# Side-chain edits at the interface of a minibinder and a transcriptional repressor

The starting design was an 80-residue minibinder, modelled with its strands and loops lying across the helices of a transcriptional repressor from Anaerolineaceae. All structures were predicted, and every binding outcome was computed from them rather than measured.

Target sequence: MRTSSISNAILKVLESQDDHLTAKEIYEIMKKTFTAVDTSTIYRALERLVHVGKVSVSDMGGTAVVYELVSKNPHHHLVCEKCHKQITFRNEKVSDFLDSIEKESGFQITTNHLVLFGICPECQKKK

Starting design: MKLSELKELGPLTFETKDNTATLVLTPKGKPLIIMVDKDDPDNLVVLRPKSKNEVVTRSNGKGTATLSIDDDDEISVILN

This is the structural model for those sequences.
Amino acid sequence: MRTSSISNAILKVLESQDDHLTAKEIYEIMKKTFTAVDTSTIYRALERLVHVGKVSVSDMGGTAVVYELVSKNPHHHLVCEKCHKQITFRNEKVSDFLDSIEKESGFQITTNHLVLFGICPECQKKK
Amino acid sequence: MKLSELKELGPLTFETKDNTATLVLTPKGKPLIIMVDKDDPDNLVVLRPKSKNEVVTRSNGKGTATLSIDDDDEISVILN
């Protein structure tokens, strides 16, 4: 199987999902269909897709990084540091905020979504 | 077939004249089909119903796949 075919399949798998996936999860979905492909092939294809800006990679504080399609209206994530509860949301004001930071700093910001860590309401109640 | 049967059996492969289709469970327990043209591995479609009773149909020009799951977790696969 050529690497371009695997990259196309990964994009189709991510497109079919409403949420992010780890590389192992992508492999588990694809392994029966592409029997000559192993996890290292998946990782290399994902690395290329991230490099060309088609896929976003995020550290959500779990055991593995997660991948999702790059979107013009990205999902933002809040992650509880204590219980790892995650909230995803979309907010056009985040884009405006990032634009204002670019204007003030002169940086070109290349990340298009936020991952914020904090303490969820349930964990705030616990001692 | 039932969702529980797919979970027990693991991925199932179906052959048609021009395509190979694989029915799998995603890590989140949703049914998904990957259908690939036997002559062109770049010519593929992926189907995942987003909710129960949603009927998803995709064609790759060589065939058509339809996938749904109902409120009783009964999976329906139609390949043409």

The binder's second and third strands placed T22, T26, L32 and I34 against target I29, K32 and T33, while its fourth laid L44 and V46 on target A9, K12 and V13. In the binder's loops, P27 rested on target E25 and I29, K28 paired with target D19, and R48 and K50 with target D18.

## The strand face and adjoining loop

The first mutant combined T22I, T26V and L44W. T22 had touched target K32 and hydrogen-bonded to T33, T26 had contacted target I29, and L44 had lain against target A9 and K12. In silico, affinity declined sharply relative to the starting design. No reliable binding mode emerged, and the loss could not be assigned to any one edit.

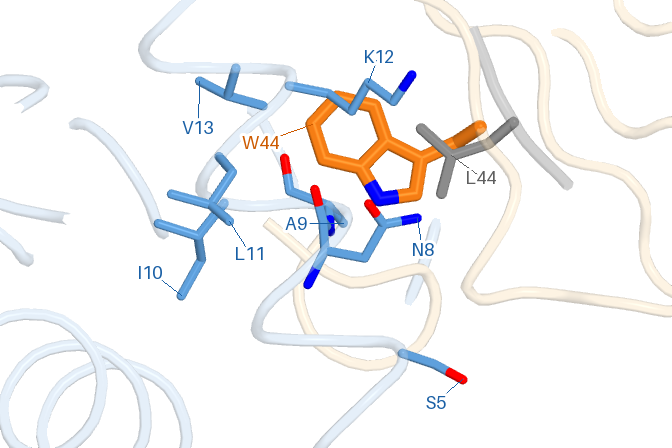
L44W is overlaid on the earlier pose near target A9 and K12, with the old side chain gray, the new one orange and target residues blue. Each close-up shows one of several predicted models, with close polar atoms joined by dashes; some don't hold up in repeat predictions, and the text doesn't count them.

P27T replaced the loop proline that rested on target E25 and I29. This mutant was predicted to underperform the starting design by a wide margin. It could not be placed with confidence, perhaps because the loop needed proline's backbone restraint.

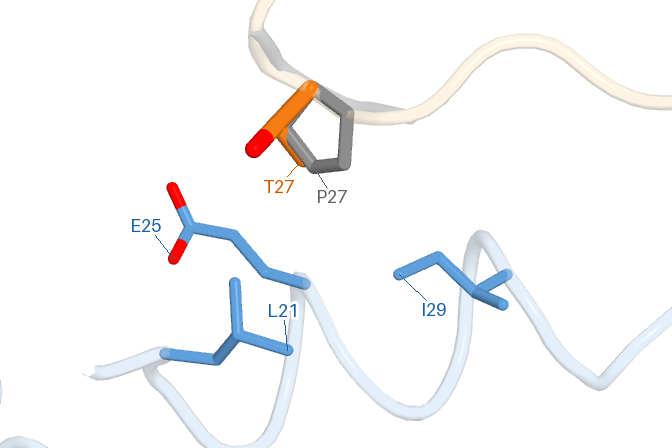
P27T is overlaid on the earlier pose near target L21, E25 and I29.

P27A put a smaller side chain at the same contact with target E25 and I29. The edit severely compromised predicted affinity. Placement was again uncertain, suggesting that threonine's branching and hydroxyl had mattered less than loss of the ring.

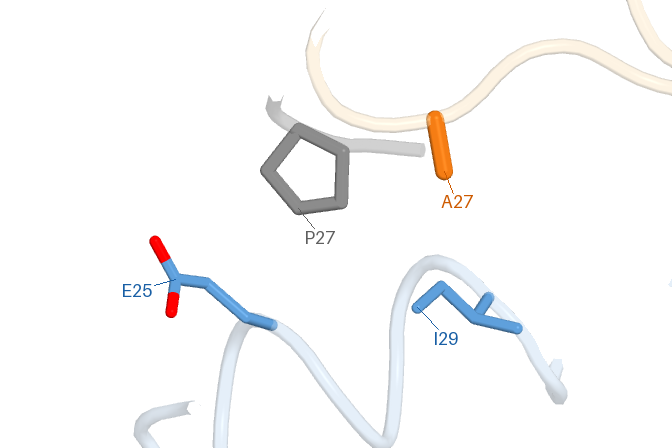
P27A is overlaid on the earlier pose near target E25 and I29.

V46I added one carbon to a fourth-strand residue touching target K12 and V13. The computed verdict was a large impairment relative to the starting design. No dependable complex was obtained, although limited room against the target helix was a plausible cause.

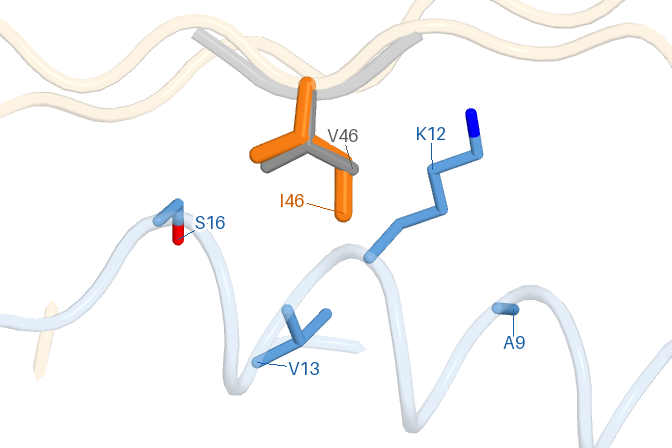
V46I is overlaid on the earlier pose near target A9, K12, V13 and S16.

K28H replaced the loop lysine that formed a salt bridge with target D19. Modelled affinity was on par with the starting design, and the edit was not kept. Histidine only grazed target H20, L21 and E25, so the lysine's bridge appeared dispensable.

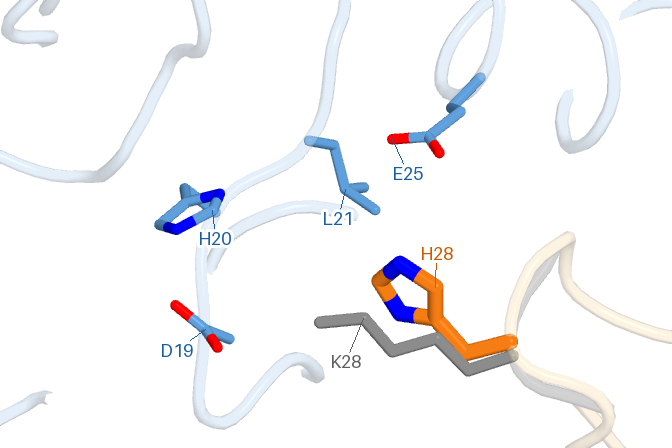
K28H is shown with target D19, H20, L21 and E25.

L44A shortened the fourth-strand leucine lying on target A9 and K12. The mutant fell far below the starting design in predicted binding. Its position on the target was unresolved; alanine probably left too little nonpolar surface to cover this patch.

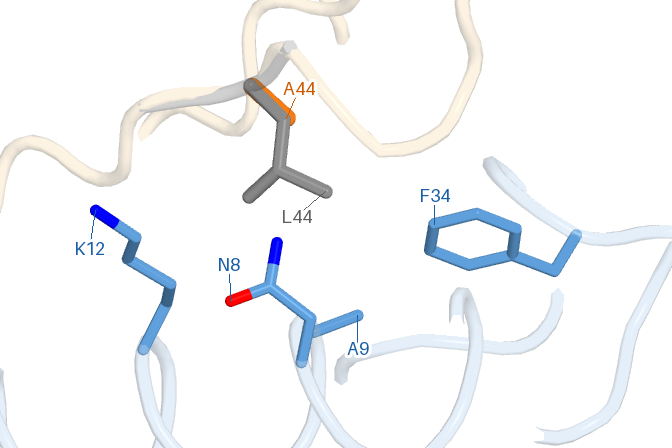
L44A is overlaid on the earlier pose near target N8, A9, K12 and F34.

## The polar rim

The next mutant carried T22V, R48F and L67F. T22 had contacted target K32 and T33, while L67, on the sixth strand, had no lasting target contact. Loop residue R48 had hydrogen-bonded to the target's S16 backbone, touched Q17 and paired with D18. Together, the edits greatly weakened predicted affinity relative to the starting design. With no trustworthy complex and three simultaneous edits, the cause remained open.

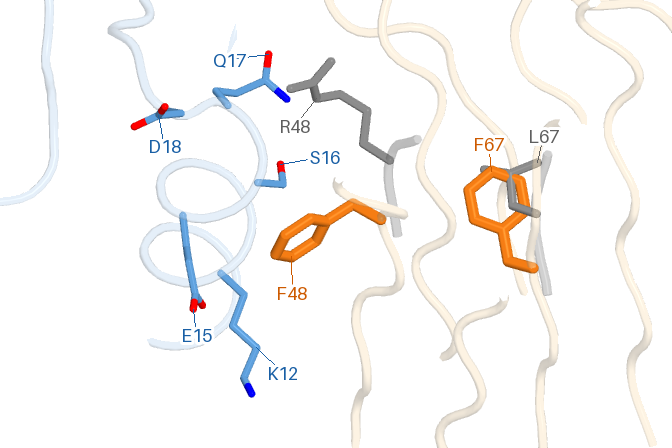
R48F and L67F are shown with target K12, E15, S16, Q17 and D18.

K28R exchanged the lysine paired with target D19 for another positive residue. The computed verdict was improvement, and this mutant became the best design so far. Arginine formed salt bridges with both target D19 and E25 and hydrogen-bonded to the target's H20 backbone. Its broad guanidinium group probably suited a site offering several acceptors.

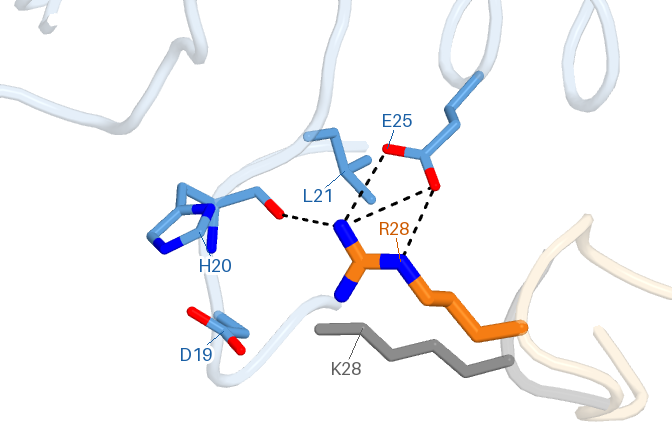
K28R is shown with target D19, H20, L21 and E25.

On that background, R48S shortened the side chain contacting target S16, Q17 and D18. The edit boosted predicted affinity and was carried forward with K28R. Serine hydrogen-bonded to target Q17. Elsewhere, binder R28 gained packing against target L21 and E25, binder D42 gained a hydrogen bond to the target's S5 backbone, and binder V46 lost contact with target S16. The smaller residue may have let the binder settle more favorably.

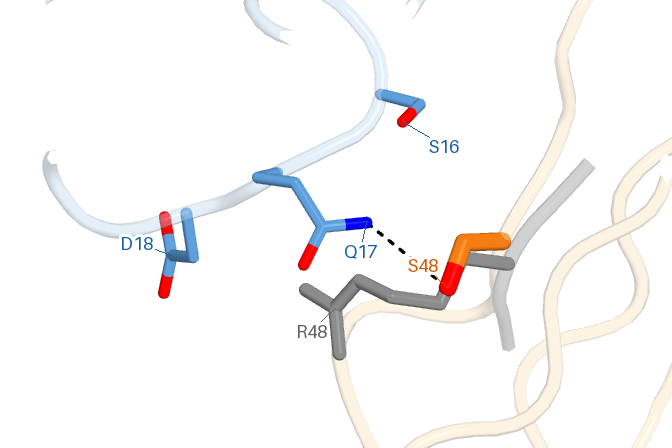
R48S is shown with target S16, Q17 and D18.

## The central patch and its borders

L32E introduced a charge where the third strand touched target I29. In silico, affinity dropped far below that of the best design so far. No convincing binding mode remained, consistent with the cost of burying a carboxylate against a nonpolar side chain.

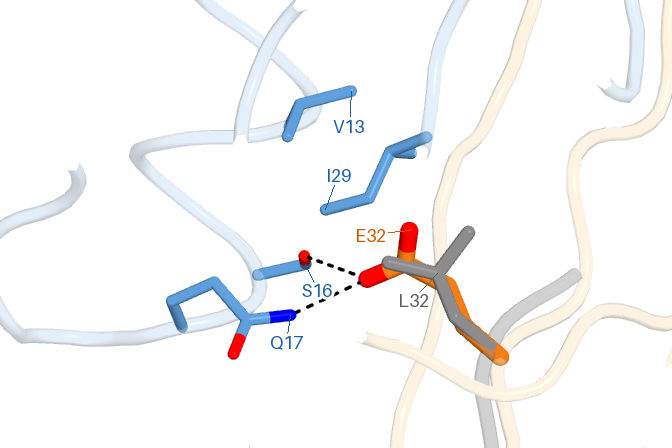
L32E is shown with target V13, S16, Q17 and I29.

T26F, R28N and L44W were introduced together. T26 had touched target I29, R28 had engaged target D19, H20, L21 and E25, and L44 had covered target A9 and K12. This mutant was predicted to bind far less well than the best design so far. Both aromatic residues made broad contacts, F26 reaching target V13, S16, Q17, L21 and I29, and W44 adding target S5, N8 and F34. However, N28 only brushed target Q17, and binder P27 and L32 lost their hold on target I29. The added bulk may have displaced useful contacts, but no edit's effect was isolated.

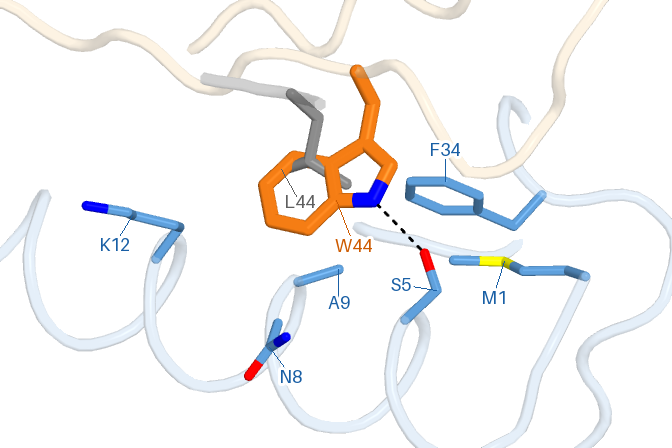
L44W is shown with target M1, S5, N8, A9, K12 and F34.

T22V was then tested alone, at a second-strand position that by now only skimmed target K32 and T33. The edit left predicted affinity about unchanged and was not retained. Valine packed against both residues, suggesting that the hydroxyl was unnecessary and the closer contact worth little by itself.

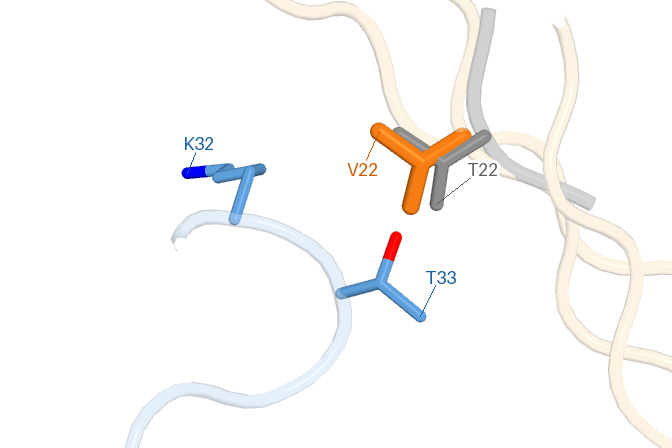
T22V is shown with target K32 and T33.

P27W placed a large aromatic residue where proline contacted target E25, E28 and I29. The computed verdict was severe impairment relative to the best design so far. The mutant had no well-defined placement, so a larger surface apparently could not substitute for proline's shape.

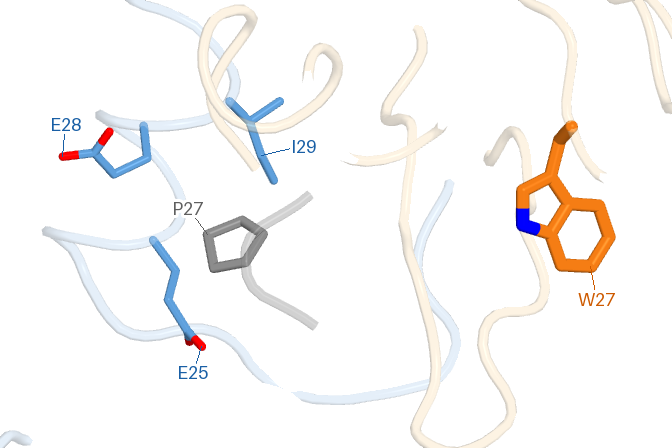
P27W is overlaid on the earlier pose near target E25, E28 and I29.

R28H removed the arginine bridging target D19 and E25. Modelled affinity was roughly level with the best design so far, which kept its arginine. Histidine made a hydrogen bond to target E25. The contacts did not explain why it had now matched both lysine and arginine, although the backgrounds differed at binder position 48.

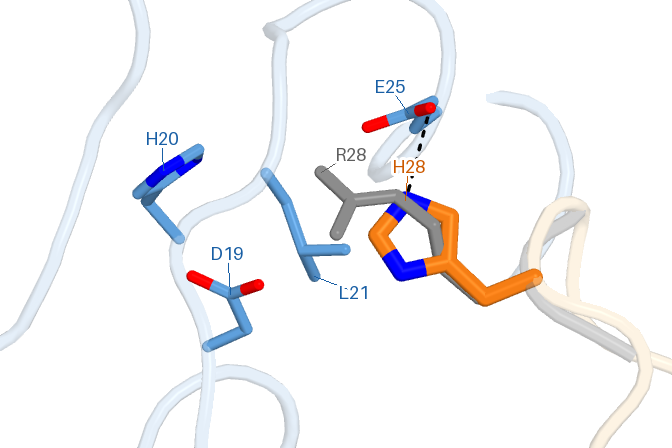
R28H is shown with target D19, H20, L21 and E25.

L32F enlarged the third-strand residue resting on target I29. The mutant greatly underperformed the best design so far in predicted binding. Phenylalanine reached target V13 as well as I29, but binder R28 lost its packing against target L21 and E25, and binder D42 lost its bond to the target's S5 backbone. Taken with L32E, this suggested that both size and nonpolar character mattered here.

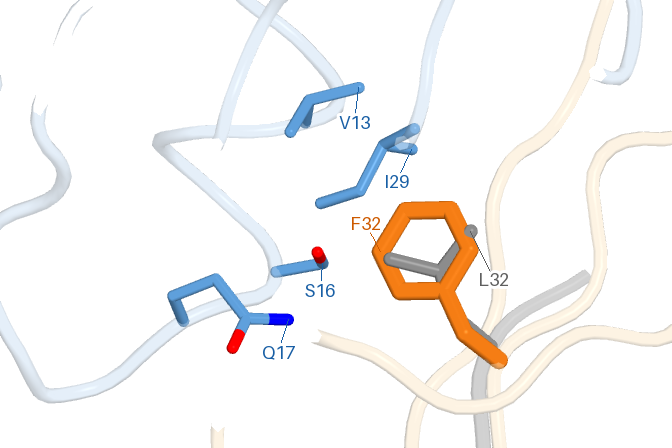
L32F is shown with target V13, S16, Q17 and I29.

S48D replaced the loop serine hydrogen-bonded to target Q17. The edit heavily compromised predicted affinity. No reliable complex was available to inspect, but repulsion from nearby target E15 and D18 was a possible reason.

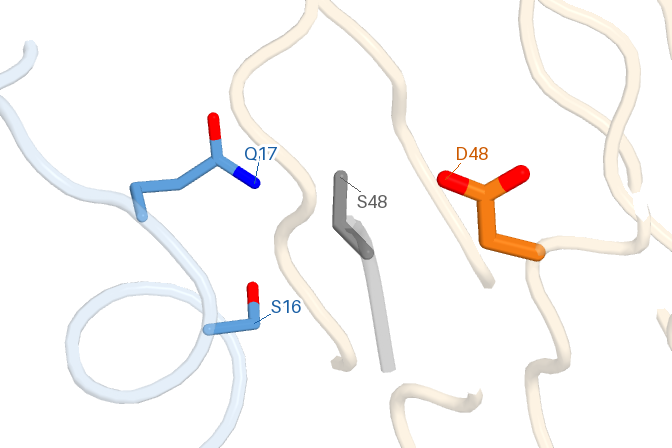
S48D is overlaid on the earlier pose near target S16 and Q17.

Another mutant combined T22V, V24Q and V55T. On the second strand, T22 had lightly touched target K32 and T33, and V24 had grazed target I29; loop residue V55 had no persistent target contact. The computed verdict was improvement, and all three edits entered the best design so far. V22 packed against target K32 and T33, while Q24 lay along target I29 and K32 and hydrogen-bonded to the I29 backbone. T55 stayed out of steady contact, and binder V36 newly touched target F34. Because T22V alone had been neutral, Q24 was a plausible contributor, but it was not tested separately.

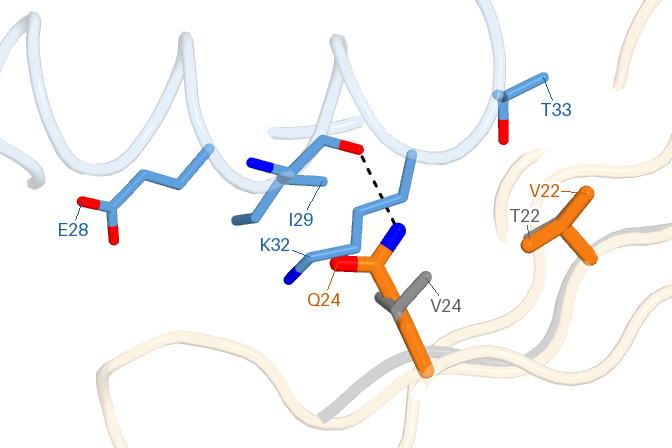
T22V and V24Q are shown with target E28, I29, K32 and T33.

P27V substituted a nonpolar residue of similar size for the proline against target E25, E28 and I29. In silico, affinity declined steeply relative to the best design so far. As with threonine, alanine and tryptophan, no secure placement was found, again pointing to a role for proline in shaping the loop.

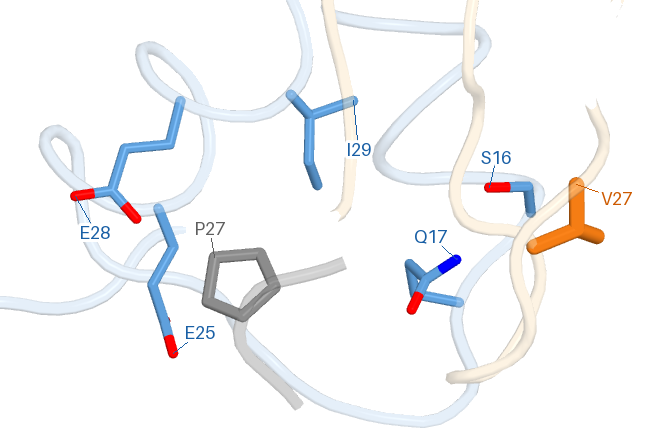
P27V is overlaid on the earlier pose near target E25, E28 and I29.

## The whole interface

The best design overall carried T22V, V24Q, K28R, R48S and V55T. Its interface was modelled with confidence, and its predicted binding was far better than that of the starting design.

Final design: MKLSELKELGPLTFETKDNTAVLQLTPRGKPLIIMVDKDDPDNLVVLSPKSKNETVTRSNGKGTATLSIDDDDEISVILN

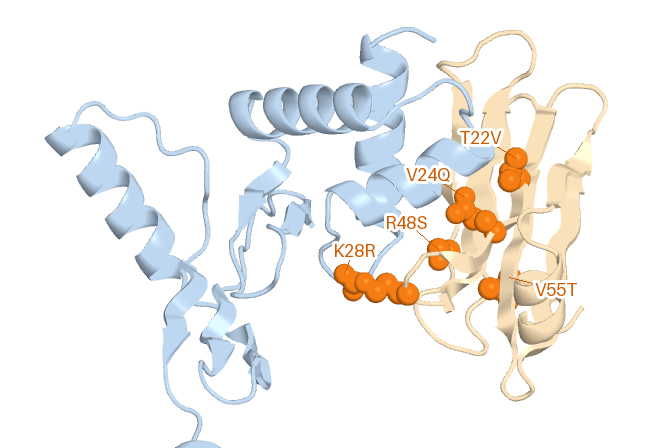
The final complex is shown with the target pale blue, the binder pale orange and side chains that differ from the start as orange spheres.

The predictions favored a closely fitted nonpolar center: binder P27 and L32 against target I29, and binder L44 and V46 against target A9, K12 and V13. At the rim, they favored arginine at binder position 28, facing target D19 and E25, although histidine was tolerated, and a small, neutral serine at position 48, facing target Q17. Binder V22 and Q24, beside target K32, were favored as part of a combination.

The predictions argued against replacing binder P27, enlarging L32 or V46, shortening L44, or placing a negative charge at binder position 32 or 48. The predicted gains came from keeping the central fit intact and adjusting the contacts around it.